Interviewer: What is the target?

Designer: Large ribosomal subunit protein uL29 from Leptonema, or possibly one domain of it. The site combines the loops near its N-terminus with neighbouring helices.

Interviewer: The target sequence is: MATKVKMKDLSSADLQNQLESLRTELREARFQFGITRTITNPARVRKAKKDISRILTLLHERNRKGSN

The starting nanobody, numbered sequentially along its chain, is: QVQLVETGGGLVQAGGSLRLSCAASGRIPNPPIMAWFRQAPGTEREFVALITVSGKTYYADSVKGRFVISRDNDKNMAYLQMNSLKSEDTAIYYCGAVHYLSENFPPIERNFDYWGQGTQVTVSS

Predicted structure:
Amino acid sequence: MATKVKMKDLSSADLQNQLESLRTELREARFQFGITRTITNPARVRKAKKDISRILTLLHERNRKGSN
Amino acid sequence: QVQLVETGGGLVQAGGSLRLSCAASGRIPNPPIMAWFRQAPGTEREFVALITVSGKTYYADSVKGRFVISRDNDKNMAYLQMNSLKSEDTAIYYCGAVHYLSENFPPIERNFDYWGQGTQVTVSS
């Protein structure tokens, strides 16, 4: 029986930590591009941007519910 | 670049307890999600436990109620308290780390970015 950890089940604190980690990864990729003019892993950069958008959506949804 | 070092392995009698430690060092701008895996001879590395940065925990069914994962973010440490040990718990235990989880994250070996070298746990009858 495989355990799965779903992003939607993470705490808001965990989601904010993941958001900072993804933003750090993107800053590092931009810095390396400025040096080498090569994006080492374009698919990972695109996925990081999508994951940031998903995290922001989840956090926004929780803020709407929590403002009751 | 994160380095992981496991300690605390050893020989223990069935029914006994053991506590493993995993020290994370290197460039750690954000604390990672940390996990324990284990591998017995002739098997694939299997998931044992995972802990998120905020302390949310997940366990393999085979260890639920016997093992407790914990962490100390100030020290960049993760721990695995192993109680009620059985001979089938004999394995090399590996600490793994990853900075973020995909939308649906199966905790399998290839989904972790960093690994330690492992520490042997041997449970004698």
């Amino acid at each position: 029986m495989a355990t799965k950890v779903k992003m939607k089940d993470l705490s808001s604190a965990d989601l904010q930590n993941q958001l900072e980690s993804l933003r750090t990864e993107l800053r590092e990729a931009r810095f390396q591009f400025g040096i080498t003019r090569t994006i080492t892993n374009p698919a990972r950069v695109r996925k990081a941007k999508k994951d940031i958008s998903r995290i922001l959506t989840l956090l926004h949804e929780r803020n709407r519910k929590g403002s009751n | 670049q994160v380095q992981l070092v496991e300690t605390g392995g050893g020989l223990v009698q069935a029914g006994g307890s053991l506590r493993l430690s995993c020290a994370a060092s290197g460039r750690i701008p954000n604390p990672p999600i940390m996990a324990w895996f284990r591998q017995a001879p002739g098997t694939e590395r299997e998931f044992v436990a995972l802990i998120t940065v905020s302390g949310k925990t997940y366990y393999a069914d085979s260890v639920k109620g016997r093992f407790v994962i914990s962490r100390d973010n100030d020290k960049n440490m993760a721990y695995l308290q192993m109680n009620s040990l059985k001979s089938e718990d004999t394995a090399i235990y590996y600490c793994g780390a990853v900075h973020y989880l995909s939308e649906n994250f199966p905790p399998i070996e290839r989904n972790f970015d960093y690994w330690g070298q492992g520490t042997q746990v041997t449970v004698s009858s």

How do they meet?

Designer: The binder's CDR3 runs along target T3 to M7 and reaches the helices, CDR2 hydrogen-bonds to target D14, and CDR1 meets target E20 and E28. All structures and effects on binding here come from computation, not experiment.

Interviewer: The first trial is S54->T in CDR2. What happens?

Designer: The score is essentially unchanged. Threonine keeps serine's hydrogen bonds to target D14 and trades the one to S11 for contact with A13. S54 stays.

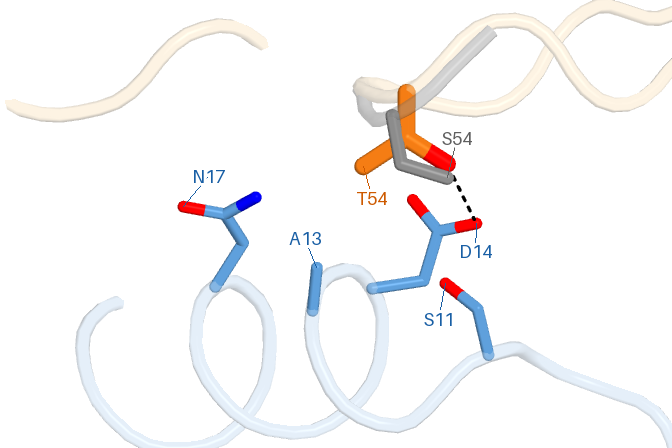
S54->T near target S11, A13 and D14, with the old side chain gray, the new one orange and target residues blue. Each close-up shows one of several predicted models, with close polar atoms joined by dashes; the text follows the consensus of the predictions, so the two can differ.

Interviewer: What about P107->A in CDR3?

Designer: Predicted binding is about the same. Alanine still rests against target T3 and adds a backbone hydrogen bond to it, which proline, lacking an amide hydrogen, cannot donate. The mutation is not kept.

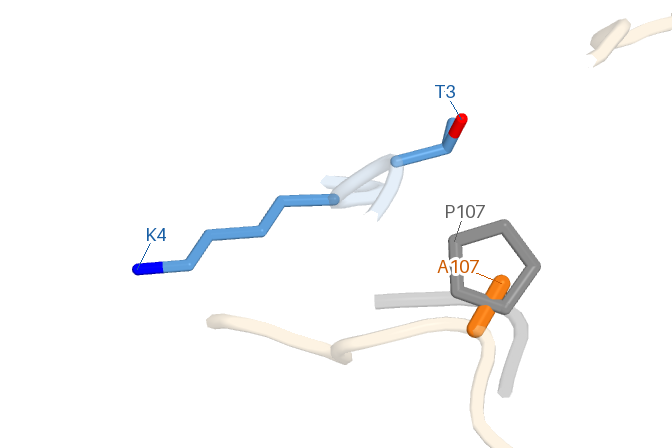
P107->A beside target T3 and K4.

Interviewer: And E103->Y, also in CDR3?

Designer: The modelled interface holds level. Glutamate's salt bridge to target R54 goes, but tyrosine lies against M7 and R54 and preserves the backbone bond to M7. E103 remains.

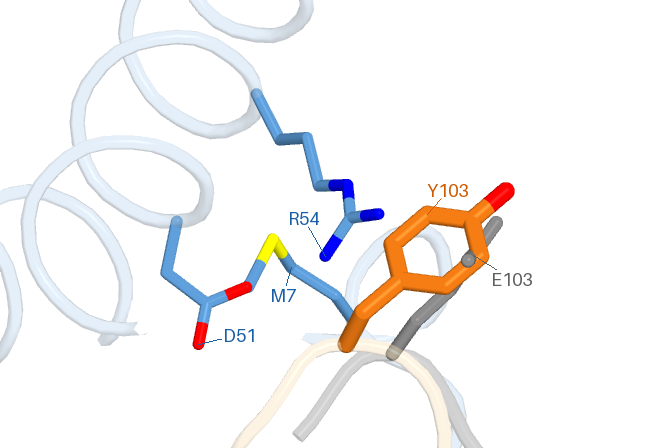
E103->Y with target M7, D51 and R54.

Interviewer: Suppose E103->R comes with N104->D?

Designer: The pair ties with the starting design and is set aside. Arginine puts a positive charge near target R54 yet keeps the M7 backbone bond, while position 104 only grazes target V5 and K6 either way. The salt bridge appears dispensable.

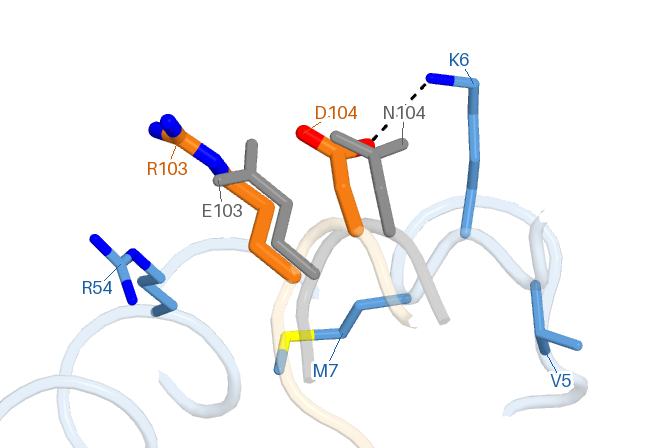
E103->R and N104->D near target V5, K6, M7 and R54.

Interviewer: What does P106->R do in CDR3?

Designer: It is predicted to bind more tightly and becomes the best design so far. Like proline, arginine only skims the target's N-terminus. Elsewhere, binder Y58 gains contact with target T3 and binder H99 a backbone bond to target S21, while binder E103 loses its salt bridge and bonds differently to target M7. The benefit may be indirect, through the loop resettling.

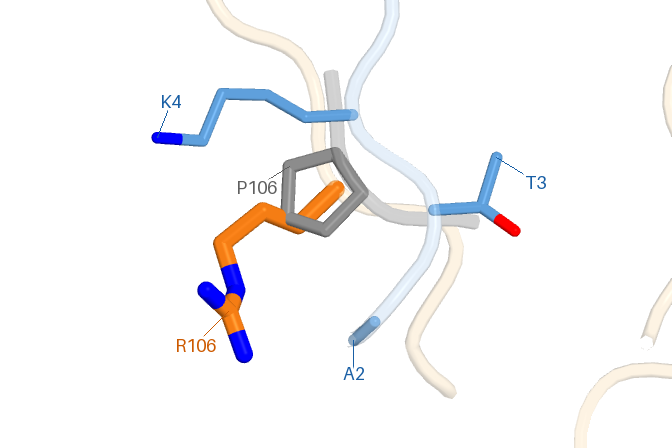
P106->R beside target A2, T3 and K4.

Interviewer: How do Y100->K and S102->V fare in that loop?

Designer: Together they are predicted to bind more weakly, so both are dropped. Tyrosine lay against target Q18, L22 and D51. Lysine retains L22 and forms a salt bridge with E25, but sits near positive R44. Position 102 remains peripheral. Losing the ring may matter, though neither mutation is isolated.

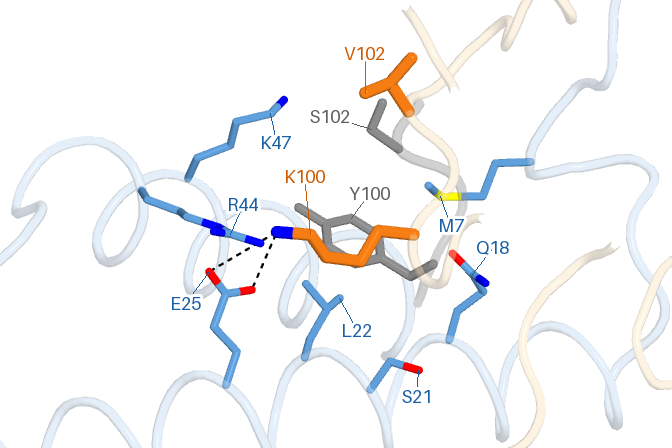
Y100->K and S102->V among target Q18, L22, E25, R44 and K47.

Interviewer: What about P107->S?

Designer: The modelled interface deteriorates sharply, and proline stays. Serine has no stable contact with the target, and binder I108 takes over at target T3. Since alanine was tolerated in the starting design, a small polar group may suit this spot poorly.

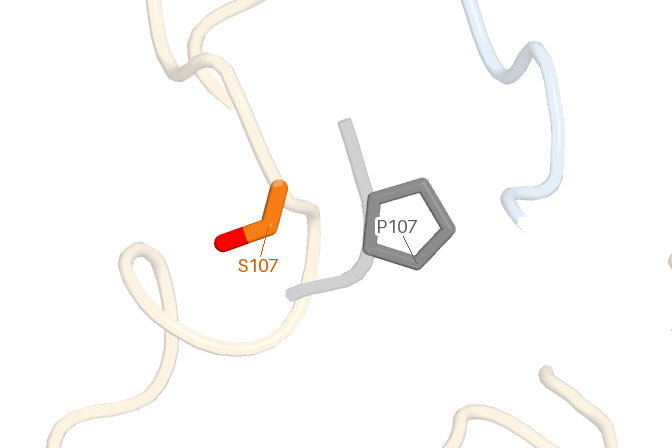
P107->S, with the old binder laid onto the new pose.

Interviewer: And Y58->R in CDR2?

Designer: It is inferior by the score and is discarded. Arginine keeps contact with target V5 and gains a salt bridge to D9, but leaves T3, and several CDR3 contacts disappear. An aromatic ring probably covers this patch better than a flexible, charged chain.

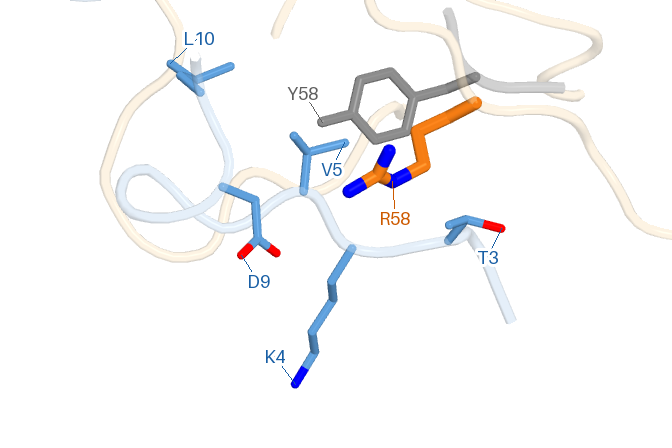
Y58->R near target T3, V5 and D9.

Interviewer: What comes of V53->N in CDR2 with P107->D?

Designer: That design is predicted to bind far worse and is abandoned. Valine touched target N17 and bonded through its backbone to D14, while proline met T3. The variant cannot be placed reliably, so its contacts offer no explanation and neither mutation can be singled out.

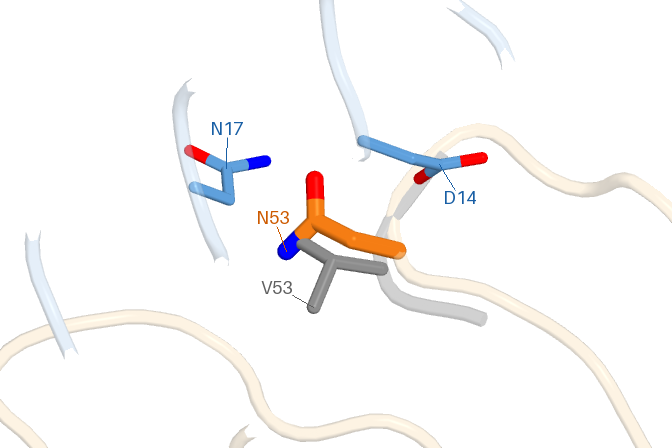
V53->N beside target D14 and N17.

Interviewer: How about P107->Y?

Designer: The score hardly moves. Tyrosine contacts target V5 instead of T3, which binder F47 and Y58 also leave, while binder E103 gains a salt bridge to target K6. The ring may offer an alternative nonpolar contact, but proline is retained.

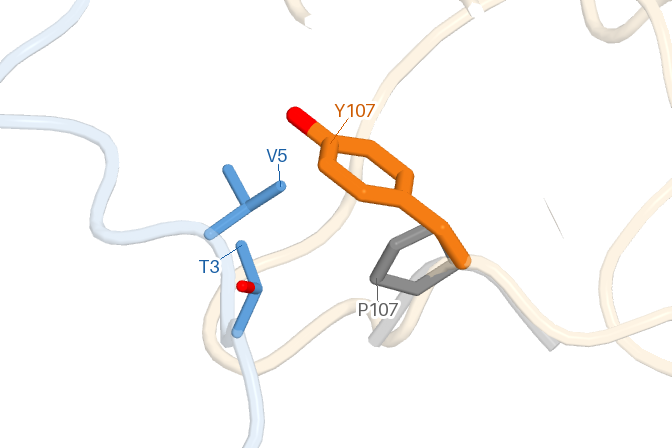
P107->Y with target T3 and V5.

Interviewer: And S102->Y on its own?

Designer: Predicted binding is worse, so serine stays. It only brushed the target, whereas tyrosine presses against target K47, and binder R106 replaces N104 against target K4. Added bulk may nudge the loop out of place.

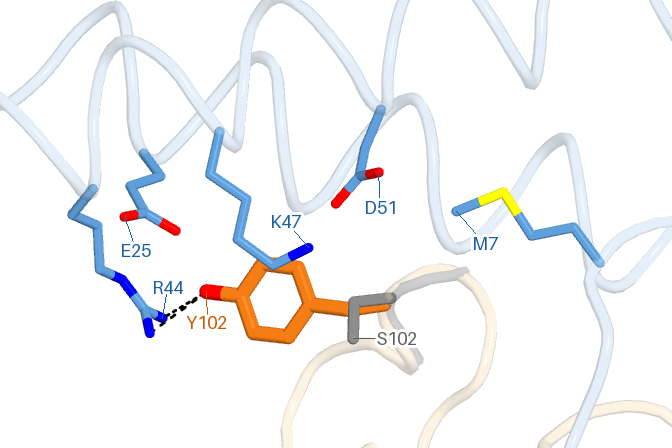
S102->Y among target M7, K47 and D51.

Interviewer: What about V53->W with N104->S?

Designer: The modelled interface deteriorates, and neither is kept. Tryptophan preserves valine's contacts and adds target A13. In the best design so far, N104 lies against target K4 and hydrogen-bonds to V5 and K6, all of which serine merely grazes. That loss is a plausible cause, but tryptophan could contribute.

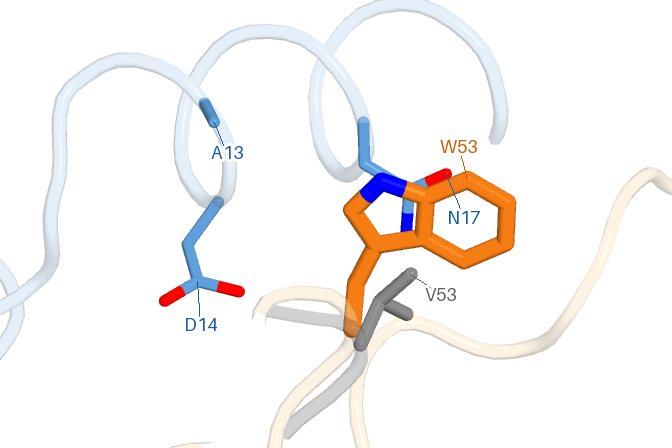
V53->W near target A13, D14 and N17.

Interviewer: What happens with N30->V in CDR1 and H99->P in CDR3?

Designer: The pair is superior by the score, and both carry forward. Valine keeps asparagine's contact with target E20 and adds S21, proline retains histidine's backbone bond to S21, and binder P29 reaches target T24. A closer fit against the helix or a stiffer CDR3 could explain it, but their contributions cannot be separated.

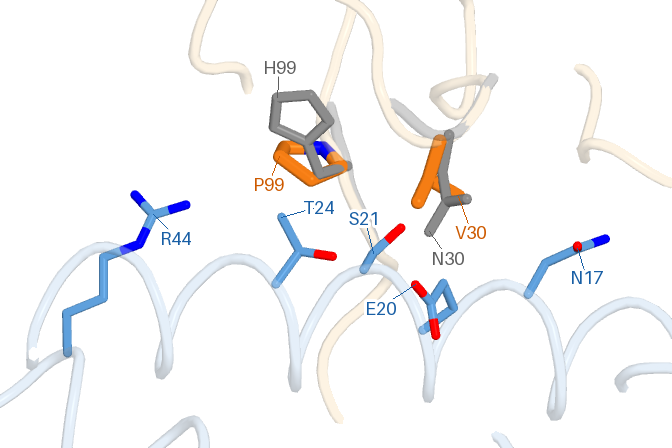
N30->V and H99->P with target N17, E20, S21 and T24.

Interviewer: And I33->P in CDR1?

Designer: It is predicted to bind more tightly and joins the best design so far. Both residues make only glancing contact with target Q18. Binder V30 gains target N17 and binder K56 gains target D9, while contacts with target T24 and L10 fade. Proline may steady the loop, though the contacts leave the cause unclear.

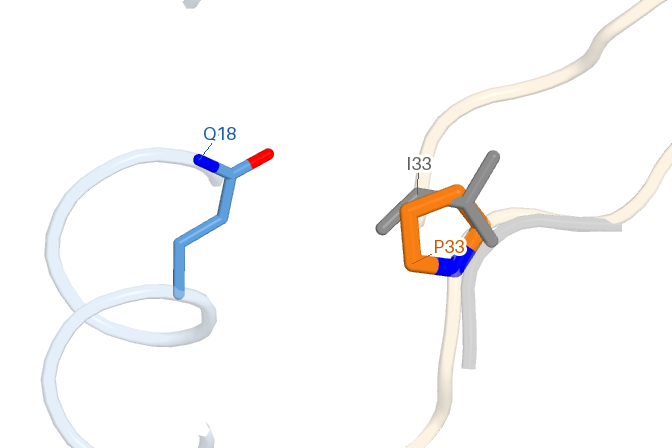
I33->P beside target Q18.

Interviewer: What does K56->Y do in CDR2?

Designer: It makes no clear difference to the score. Tyrosine exchanges lysine's contact with target D9 for L10 and S11, while binder L101 and F105 stop resting against target V5. Gains and losses may cancel, and lysine stays.

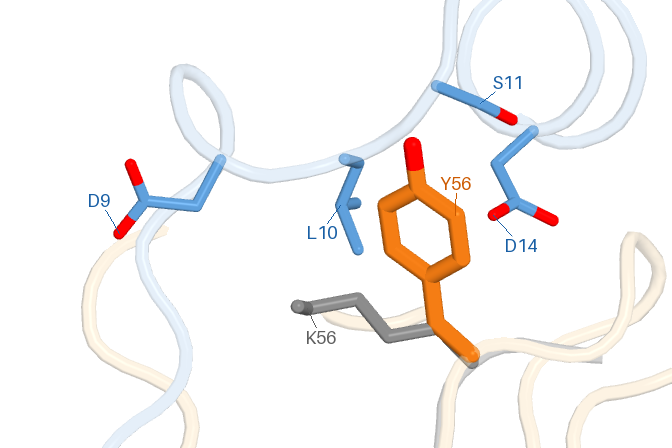
K56->Y near target D9, L10 and S11.

Interviewer: How does S54->E fare?

Designer: Predicted binding holds steady. Glutamate gives up serine's side-chain bonds to target S11 and D14, but touches A13, hydrogen-bonds to N17 and keeps the backbone bond to D14. It is not adopted.

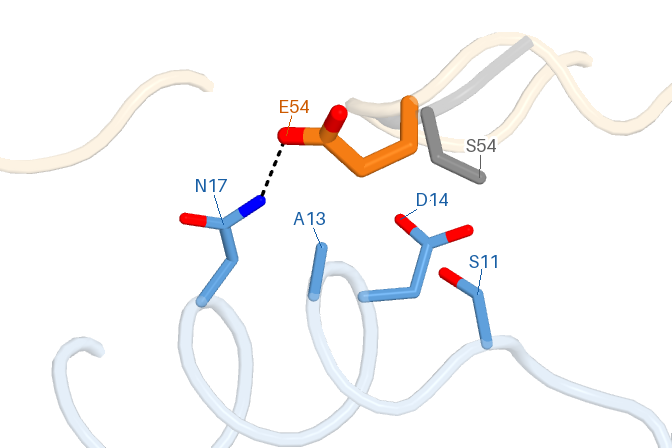
S54->E with target A13, D14 and N17.

Interviewer: And Y100->H with L101->S in CDR3?

Designer: They are far inferior by the score and are dropped. Tyrosine contacted target Q18 and L22 and hydrogen-bonded to D51, while leucine covered V5 and bonded through its backbone to Q18. No trustworthy pose emerges for the variant. Shrinking both side chains plausibly removes a hydrophobic anchor.

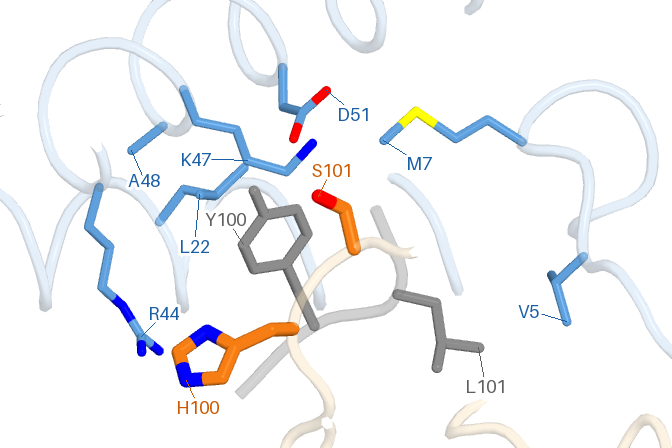
Y100->H and L101->S laid onto the earlier design's pose, near target V5, L22 and D51.

Interviewer: What about S54->W?

Designer: The modelled interface is no better or worse, so serine remains. Tryptophan loses serine's side-chain bonds but lies against target A13 and D14. The backbone bond to D14 survives every substitution here, which may explain the tolerance.

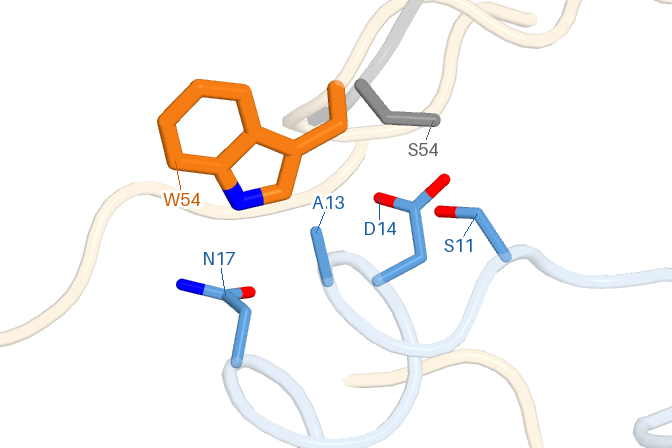
S54->W beside target S11, A13 and D14.

Interviewer: Which design is best overall?

Designer: The one carrying N30->V, I33->P, H99->P and P106->R. It has a confidently modelled interface and is predicted to bind far more tightly than the start.

Its sequence is: QVQLVETGGGLVQAGGSLRLSCAASGRIPVPPPMAWFRQAPGTEREFVALITVSGKTYYADSVKGRFVISRDNDKNMAYLQMNSLKSEDTAIYYCGAVPYLSENFRPIERNFDYWGQGTQVTVSS

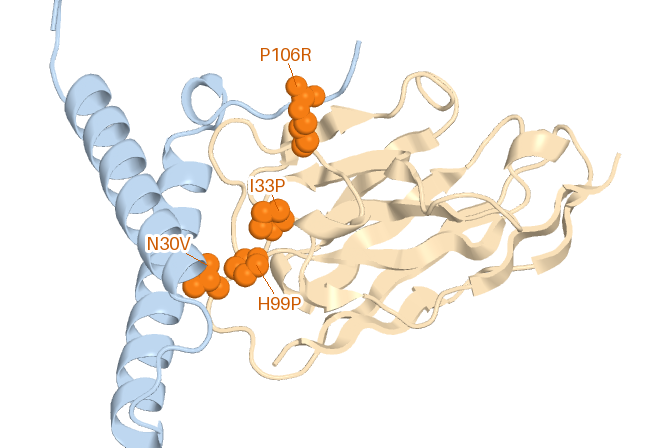
The final complex, with the target pale blue, the binder pale orange and the changed side chains as orange spheres.

Interviewer: So what does this target want from a binder?

Designer: The predictions favor a CDR3 that follows the target's N-terminal stretch, with binder N104 and F105 bonding to the backbone of target V5. They favor aromatic Y100 against target Q18, L22 and D51, hydrophobic L101 and aromatic Y58 over target V5, and CDR2 hydrogen bonds to target D14. Binder R27 and D113 form salt bridges with target E28 and R44, though neither is varied.

On the binder, the favored additions are arginine at 106, proline at 33, and valine at 30 together with proline at 99. Positions 54, 56 and 103 tolerate the changes tried. The predictions argue against serine at 107, tyrosine at 102, replacing Y100 and L101 together with smaller polar residues, and trading the Y58 ring for a salt bridge.